# Side chains at the interface of a minibinder and a DUF3106 protein

The target was a DUF3106 domain-containing protein from the Telluria group.

Target sequence: MRYAVLITMMALGCACQLPAQGSQTAAPAARHNSQVKKPMSKQYEQIIAQLALFQKKQDLPALSQAISLAAALPNDASAVAPSALLTDKLSAWLAIFGALDSEIAPDFNPEALPQMTVIPPPESGLPAGASPDSIKDPAVRKKYEEALSANKLSTQRFNYQFKLAEQAERAEAEAEDFIATAWLPDPALTAALKARLGKAKLVPARRTKLQEFINAAKGS

Starting minibinder sequence: MISKRLVRNALDYFSAEEIEKSPGAVDIARDMLKFFEDIYKQNPDPDLKERIEKLKEFLKKNE

Modelled complex:
């Protein structure tokens, strides 16, 4: 269901590039402001909705989709001032970092990810692949079932945290590539980027990490 | 895409011995096989391939 809806929304996004009337977008000033921002605002709303789903339900596919949608937003490589396209794409990455940084620190140590704890069988000699149904003693079977459930949850927790870290690294790489290609080549855009990052609601470690990236990219 | 450091972390936390000892070992091995295969697609690390083959071998014996 969700993936079919996303495919439909992509087709609708293409339709939004053609104004509702399918012709020239001659609009009044107020309508012009709405019309110019609607395709990007609609895609931005989709990103925000996916991030909300991720934050509320720990939905990793929703986070992955938000990152893919942000990466697919158009750049404006010829800009000499912050255009709506550059601003909207930057805002999308900042929203993604806001959601990520509430779940995993930007400077996390991969070696410090939550460890998986595996509960051993309740009795010595039980086969590792045994079905609980093969255990004759009901008390031992119950403890085995509890350990089985706990081990499944612990595995799922570890896999979740690892995939979250993977998506954080992906988002950083995509956002840094965007910044390096679309903002940093122009000094005026670099100054505007720094000003926008200074005003953004970022955890301190995220701001530091982005500032260090910008300094390294410009210091070469 | 996925850093070598994160791959090393995943490999360090899971050993075939720990999986084989656990209640639910077959289900855990299936989950971890899918997990390592997904990582391998992004980073074809030889140690990941070795771990994947060990998990496949365990599953053949115990499914």

Every structure here was computed, and every effect on binding was predicted from the modelled interface rather than measured.

## Around the target's F158 and F162

The predicted binding verdict on F35Y in the binder was much worse than for the starting design, which served as the reference. F35, on the binder's third helix, had rested against the target's F158, N159 and F162. With tyrosine there, the binder could not be placed reliably on the target. Tyrosine adds only a hydroxyl, so this largely aromatic patch may have lacked the room or the hydrogen bond partner for it.

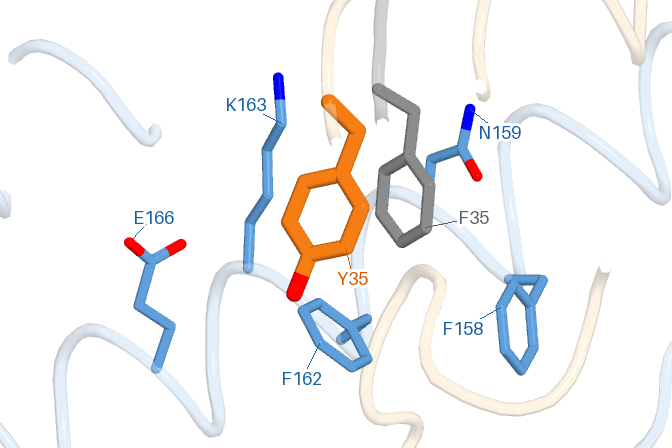
F35Y overlaid on the reference pose, with the old side chain in gray, the new one in orange, and target residues including F158, N159 and F162 in blue. Only one of the repeated predictions is pictured each time, with dashes for its possible hydrogen bonds; some don't hold up in repeat predictions, and the text doesn't count them.

Introducing F14V+I28Y into the binder sharply lowered its predicted affinity. F14, in the loop after the first helix, had touched the target's M116 and F158, while I28 on the third helix lay against the target's N151. The mutant had no dependable bound arrangement. Valine may have been too short to fill its site, or tyrosine too bulky for its own, but their effects could not be separated.

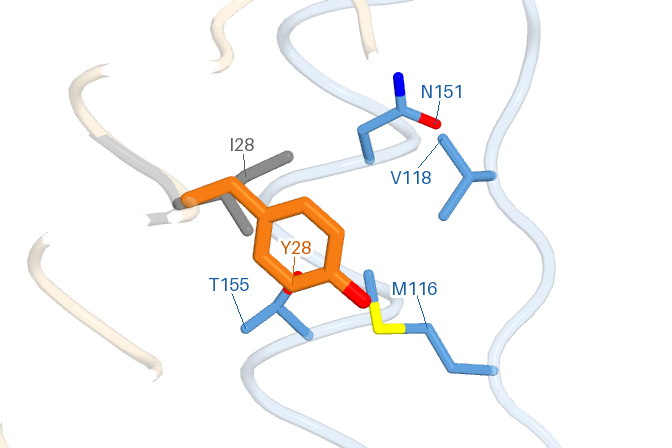
I28Y overlaid on the reference pose, beside target residues M116, V118, N151 and T155.

R5F+Q42M was expected to make a far poorer binder than the reference. R5, on the first helix, had only grazed the target's N109, P110 and E111, and Q42 on the third helix had formed a hydrogen bond with the target's E166. No convincing complex emerged. Methionine cannot replace that bond, and phenylalanine removes a positive charge near an acidic surface, so either substitution could have been costly.

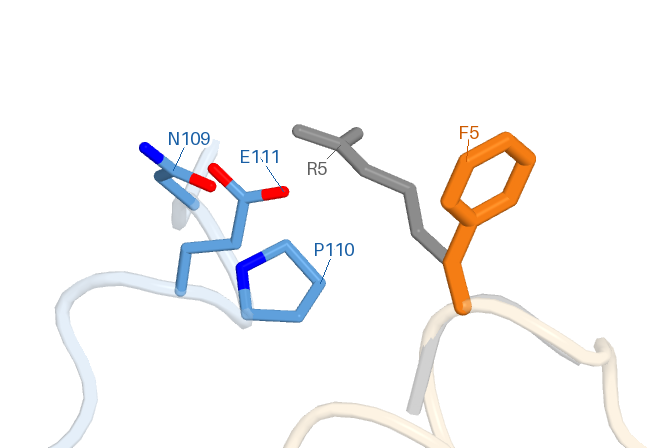
R5F superimposed on the reference pose, near target residues N109, P110 and E111.

For N9R+D38V, the computed verdict was that binding held steady. N9, on the binder's first helix, had hydrogen bonded to the backbone of the target's P110 and leaned on L113. Arginine kept those interactions, added a bond to the L113 backbone and lay along P110 and F158. On the third helix, D38 had just brushed the target's K163, and valine found no lasting partner. The binder's Y13 and E18 also picked up the target's P114 and V118, respectively. The extra contacts brought no clear benefit, and the pair was not kept.

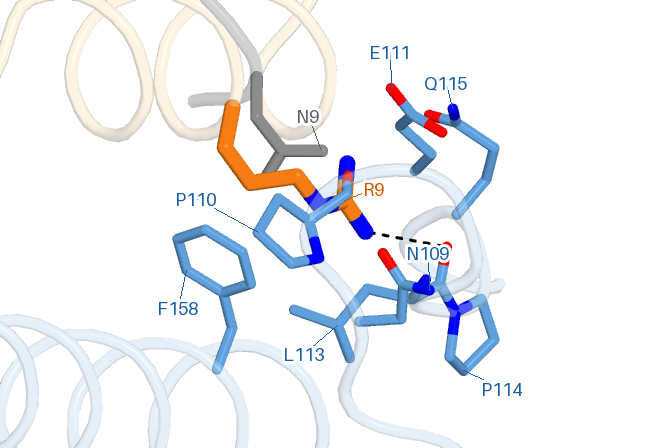
N9R among target residues including P110, L113 and F158.

Putting R5E+L6I into the binder's first helix greatly reduced its modelled affinity. R5 had been peripheral, but L6 had nestled among the target's P110, F162, A165, E166 and E169. The mutant's position on the target was uncertain. Isoleucine branches closer to the backbone than leucine and may have fitted this hollow badly, while glutamate may have been repelled by the target's nearby acidic residues. The starting design remained the reference.

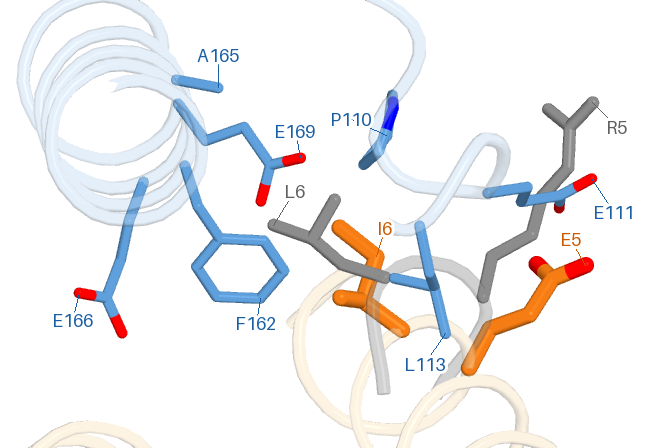
R5E+L6I with target residues including P110, E111, F162, E166 and E169.

## The loop facing the target's I119 and Y144

P23A gave what was predicted to be a better binder than the reference. In the loop before the binder's third helix, proline had touched the target's P120, P121, Y144, A147 and L148, and its backbone had hydrogen bonded to N151. Alanine retained Y144, A147 and the N151 bond, and formed a new hydrogen bond between its own backbone and that of the target's I119.

Proline lacks a backbone NH and alanine has one, which plausibly explains why a smaller contact surface did better. Elsewhere, the binder's V26 gained the target's G129, while its F35 lost touch with the target's F158. P23A was carried forward in the new reference.

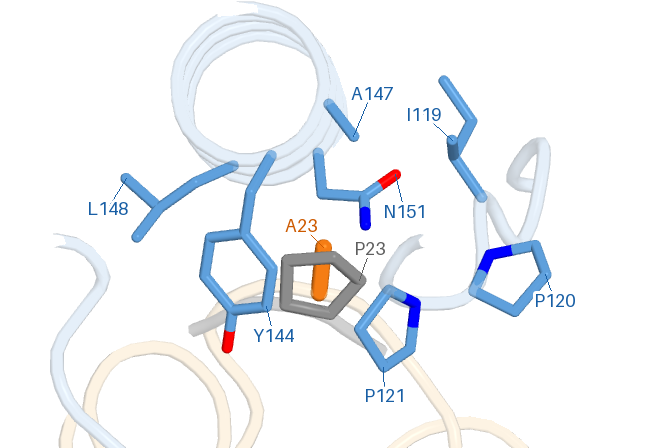
P23A with target residues including I119, Y144, A147 and N151.

The predicted verdict on G24Q, next door in the same loop, was far weaker binding. Glycine had made only glancing contact with the target's Y144 and L148, yet replacing it left no trustworthy bound pose. The loop may have needed a backbone shape that glycine adopts easily, or there may have been no space for a side chain so close to the target helix.

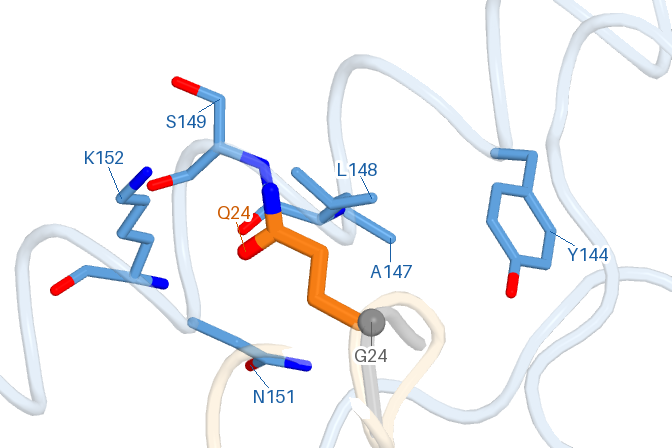
G24Q overlaid on the reference pose, near target residues including Y144, L148 and N151.

Introducing A23H+I39F caused a large drop in computed affinity. The binder's A23 had bonded to the target's I119 and N151 while fitting against Y144 and A147, and I39 on its third helix had met the target's F162. The modelled complex was too uncertain for new contacts to be read. Both substitutions put rings where smaller side chains had sat, so crowding at either site was a possible cause.

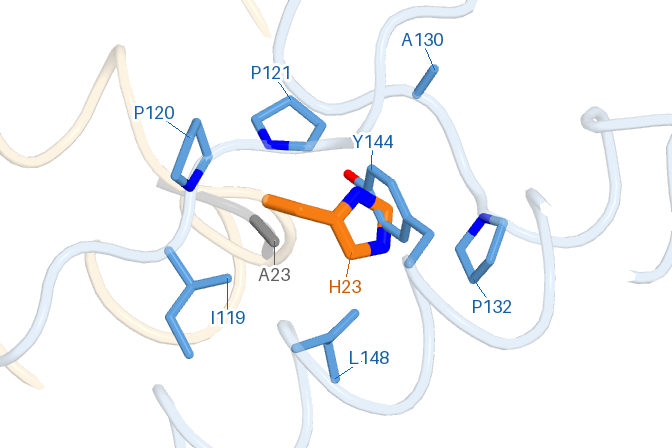
A23H superimposed on the reference pose, with target residues including I119, P121 and Y144.

A23G was expected to leave a much poorer binder than the reference. Glycine held none of alanine's contacts consistently, even the backbone bonds, and the binder shifted on the target. Its L6 lost the target's E166, and its V26 lost G129. Since glycine also has a backbone NH, that group alone was apparently insufficient. Alanine's methyl probably helped seat the loop against the target's Y144 and A147 and limited its flexibility. A23 stayed.

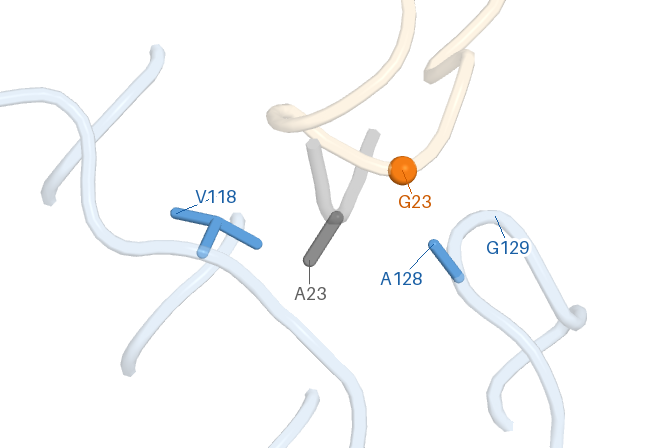
A23G with the earlier binder laid onto the mutant's pose, showing target residues V118, A128 and G129.

## Along the target's loop from P110 to V118

For Y13A, the modelled verdict was improved binding. Y13, at the end of the binder's first helix, had hydrogen bonded to the backbone of the target's P114 and pressed against Q115, M116 and F158. Alanine touched only F158. Meanwhile, the binder's N9 gained contact with the target's L113, and its F35 returned to the target's F158. The local losses did not explain the improvement, though removing the large ring may have let neighbouring parts settle more closely. Y13A joined P23A in the reference.

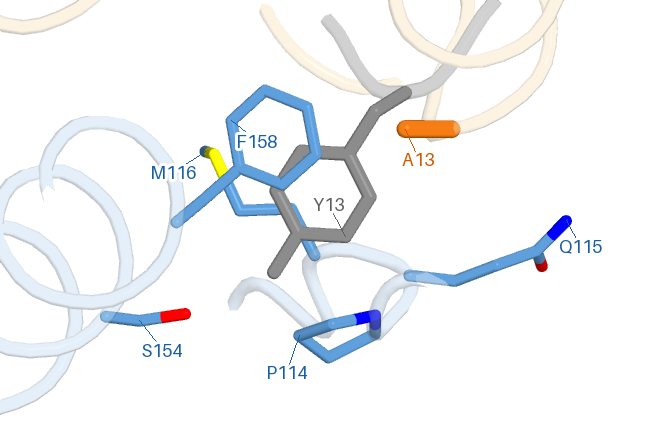
Y13A beside target residues including P114, Q115, M116 and F158.

Adding A10K+E18Y to the binder lowered its predicted affinity steeply. A10, on the first helix, had sat against the target's F162, whereas lysine met E111 instead. E18, on the second helix, had scarcely reached the target's V118, and tyrosine lay on L113 and M116.

The whole binder moved. Its A23 formed a backbone bond with the target's T117, and its I28 and F35 found M116 and K163, respectively, but its L6 came away from the target's A165, E166 and E169. A long, charged lysine in alanine's small space could have forced the move, although the tyrosine may also have contributed.

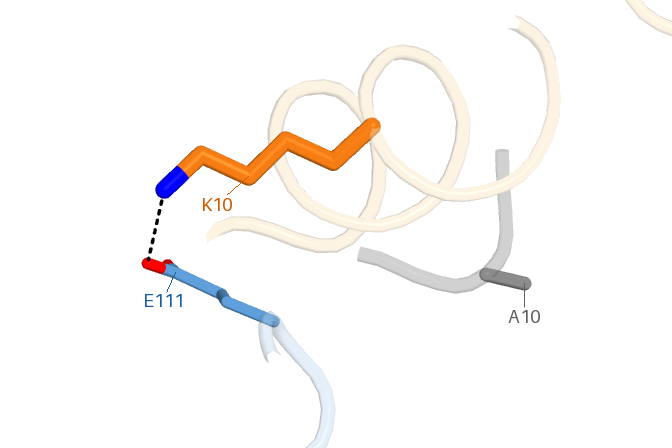
A10K near the target's E111, with the earlier binder laid onto the mutant's pose.

With N9Y+F14I, the design was predicted to bind better than the reference. By this stage, the binder's N9 bonded to the backbone of the target's E111 and touched E111 and L113. Tyrosine spread across the target's P110, L113, F158 and F162 and hydrogen bonded to the P114 backbone, once the partner of the binder's Y13. At binder position 14, isoleucine kept the target's M116 and exchanged F158 for V118. The binder's L6 also gained the target's P110, and its A23 gained P121.

A ring with a polar tip seemed well suited to bridging the target's loop and aromatic helix face, though neither substitution was tested alone. Both were carried forward.

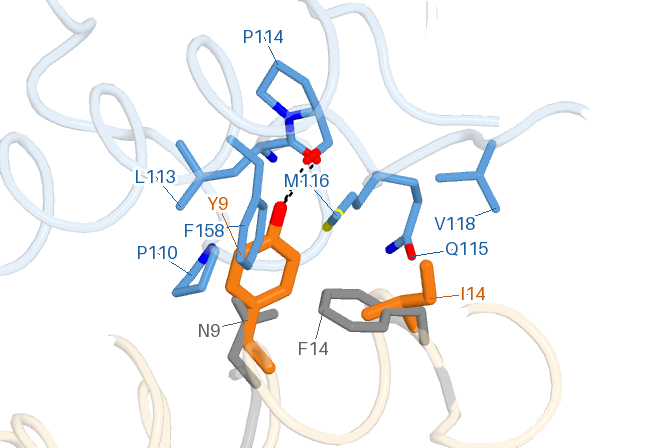
N9Y+F14I with target residues including P110, L113, P114, M116, V118 and F158.

## The rim near the target's G129 and P120

The computed verdict on V26A was little change in binding. V26, early in the binder's third helix, had rested on the target's A128 and G129, and alanine made no persistent contact. That small patch of target loop apparently contributed little through this side chain. The reference kept valine.

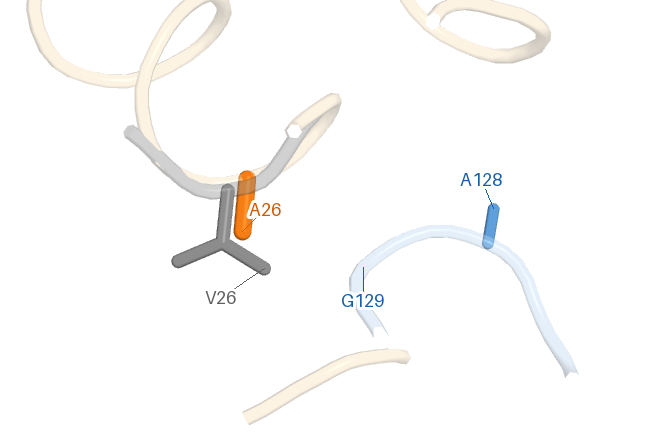
V26A beside target residues A128 and G129.

Introducing K21G into the binder's second helix left its expected affinity about where it was. Lysine and glycine alike only skimmed the target's P120 and P121. The binder's L6 lost the target's P110 and its A23 lost P121, with no evident cost. The lysine side chain seemed dispensable, but removing it offered no advantage, so K21 remained.

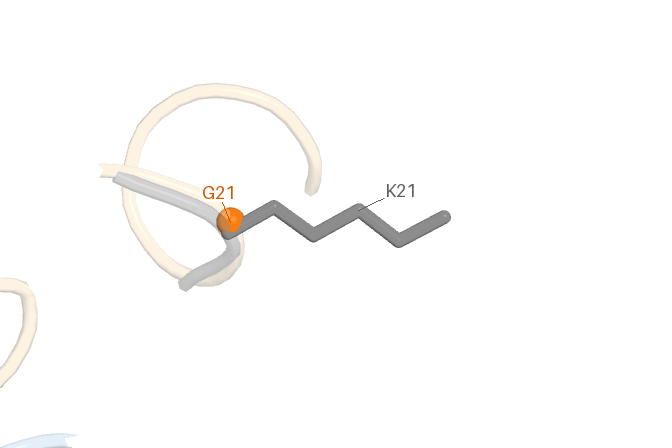
K21G in the binder, with no target residue near enough to be drawn.

## Between the target's L113 and F158

Y9E was predicted to make a far poorer binder than the reference. The binder's tyrosine had covered the target's P110, L113, F158 and F162 and bonded to the P114 backbone. With glutamate, no reliable complex was found. Loss of the ring was probably only part of the reason, since asparagine and arginine had both been accommodated here in earlier designs. A negative charge beside nonpolar side chains, backbone carbonyls and the target's E111 may have been especially unsuitable.

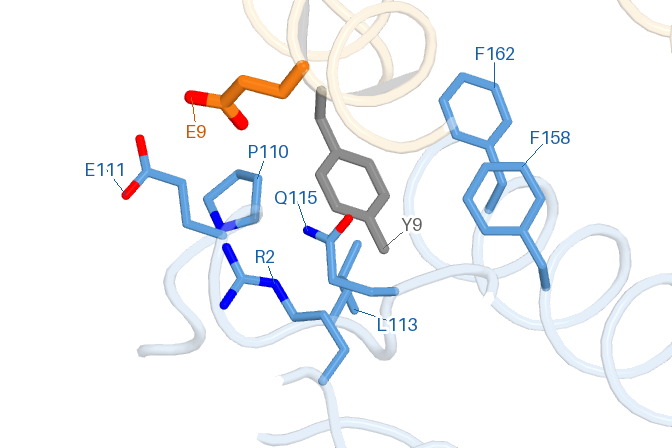
Y9E overlaid on the reference pose, with target residues including P110, E111, L113, F158 and F162.

## The interface as a whole

The best design overall carried N9Y+Y13A+F14I+P23A. It was predicted to bind far better than the starting design, and its interface was modelled with confidence.

Final sequence: MISKRLVRYALDAISAEEIEKSAGAVDIARDMLKFFEDIYKQNPDPDLKERIEKLKEFLKKNE

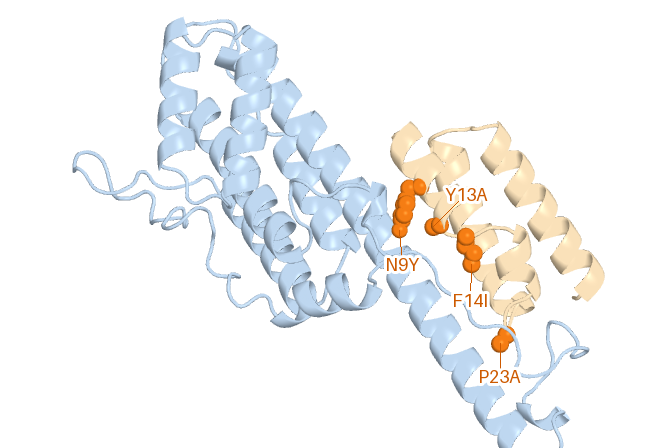
The whole final complex, with the target in pale blue, the binder in pale orange and the side chains that differ from the start as orange spheres.

The predictions favored a closely fitted, nonpolar surface over the target's F158 and F162, supplied by the binder's I2, L6, Y9, A10, A13, M32, F35 and I39. Size had to suit each site: alanine did better than tyrosine at 13, and phenylalanine much better than tyrosine at 35. Tyrosine at 9 and isoleucine at 14 were favored as a pair, reaching across to the target's loop. Polar contacts bordered this core, with the binder's S3 hydrogen bonded to the target's E169, its R5 in a salt bridge with the same glutamate, and its Q42 bonded to the target's E166.

Near the target's I119, Y144 and N151, the predictions favored alanine at binder position 23, offering both a backbone NH and a small side chain, followed by glycine at 24. Binder positions 21 and 26 tolerated trimming.

The clearest things to avoid in the binder were glutamate at 9, glycine at 23, glutamine at 24 and tyrosine at 35, each of which caused a large predicted loss alone. Paired substitutions gave less certain warnings against replacing R5, L6 or Q42, shrinking position 14 to valine, or adding bulk at 10, 18, 23, 28 or 39. Across these models, a good fit at the aromatic patch and a well-seated loop appeared to matter more than simply adding contacts.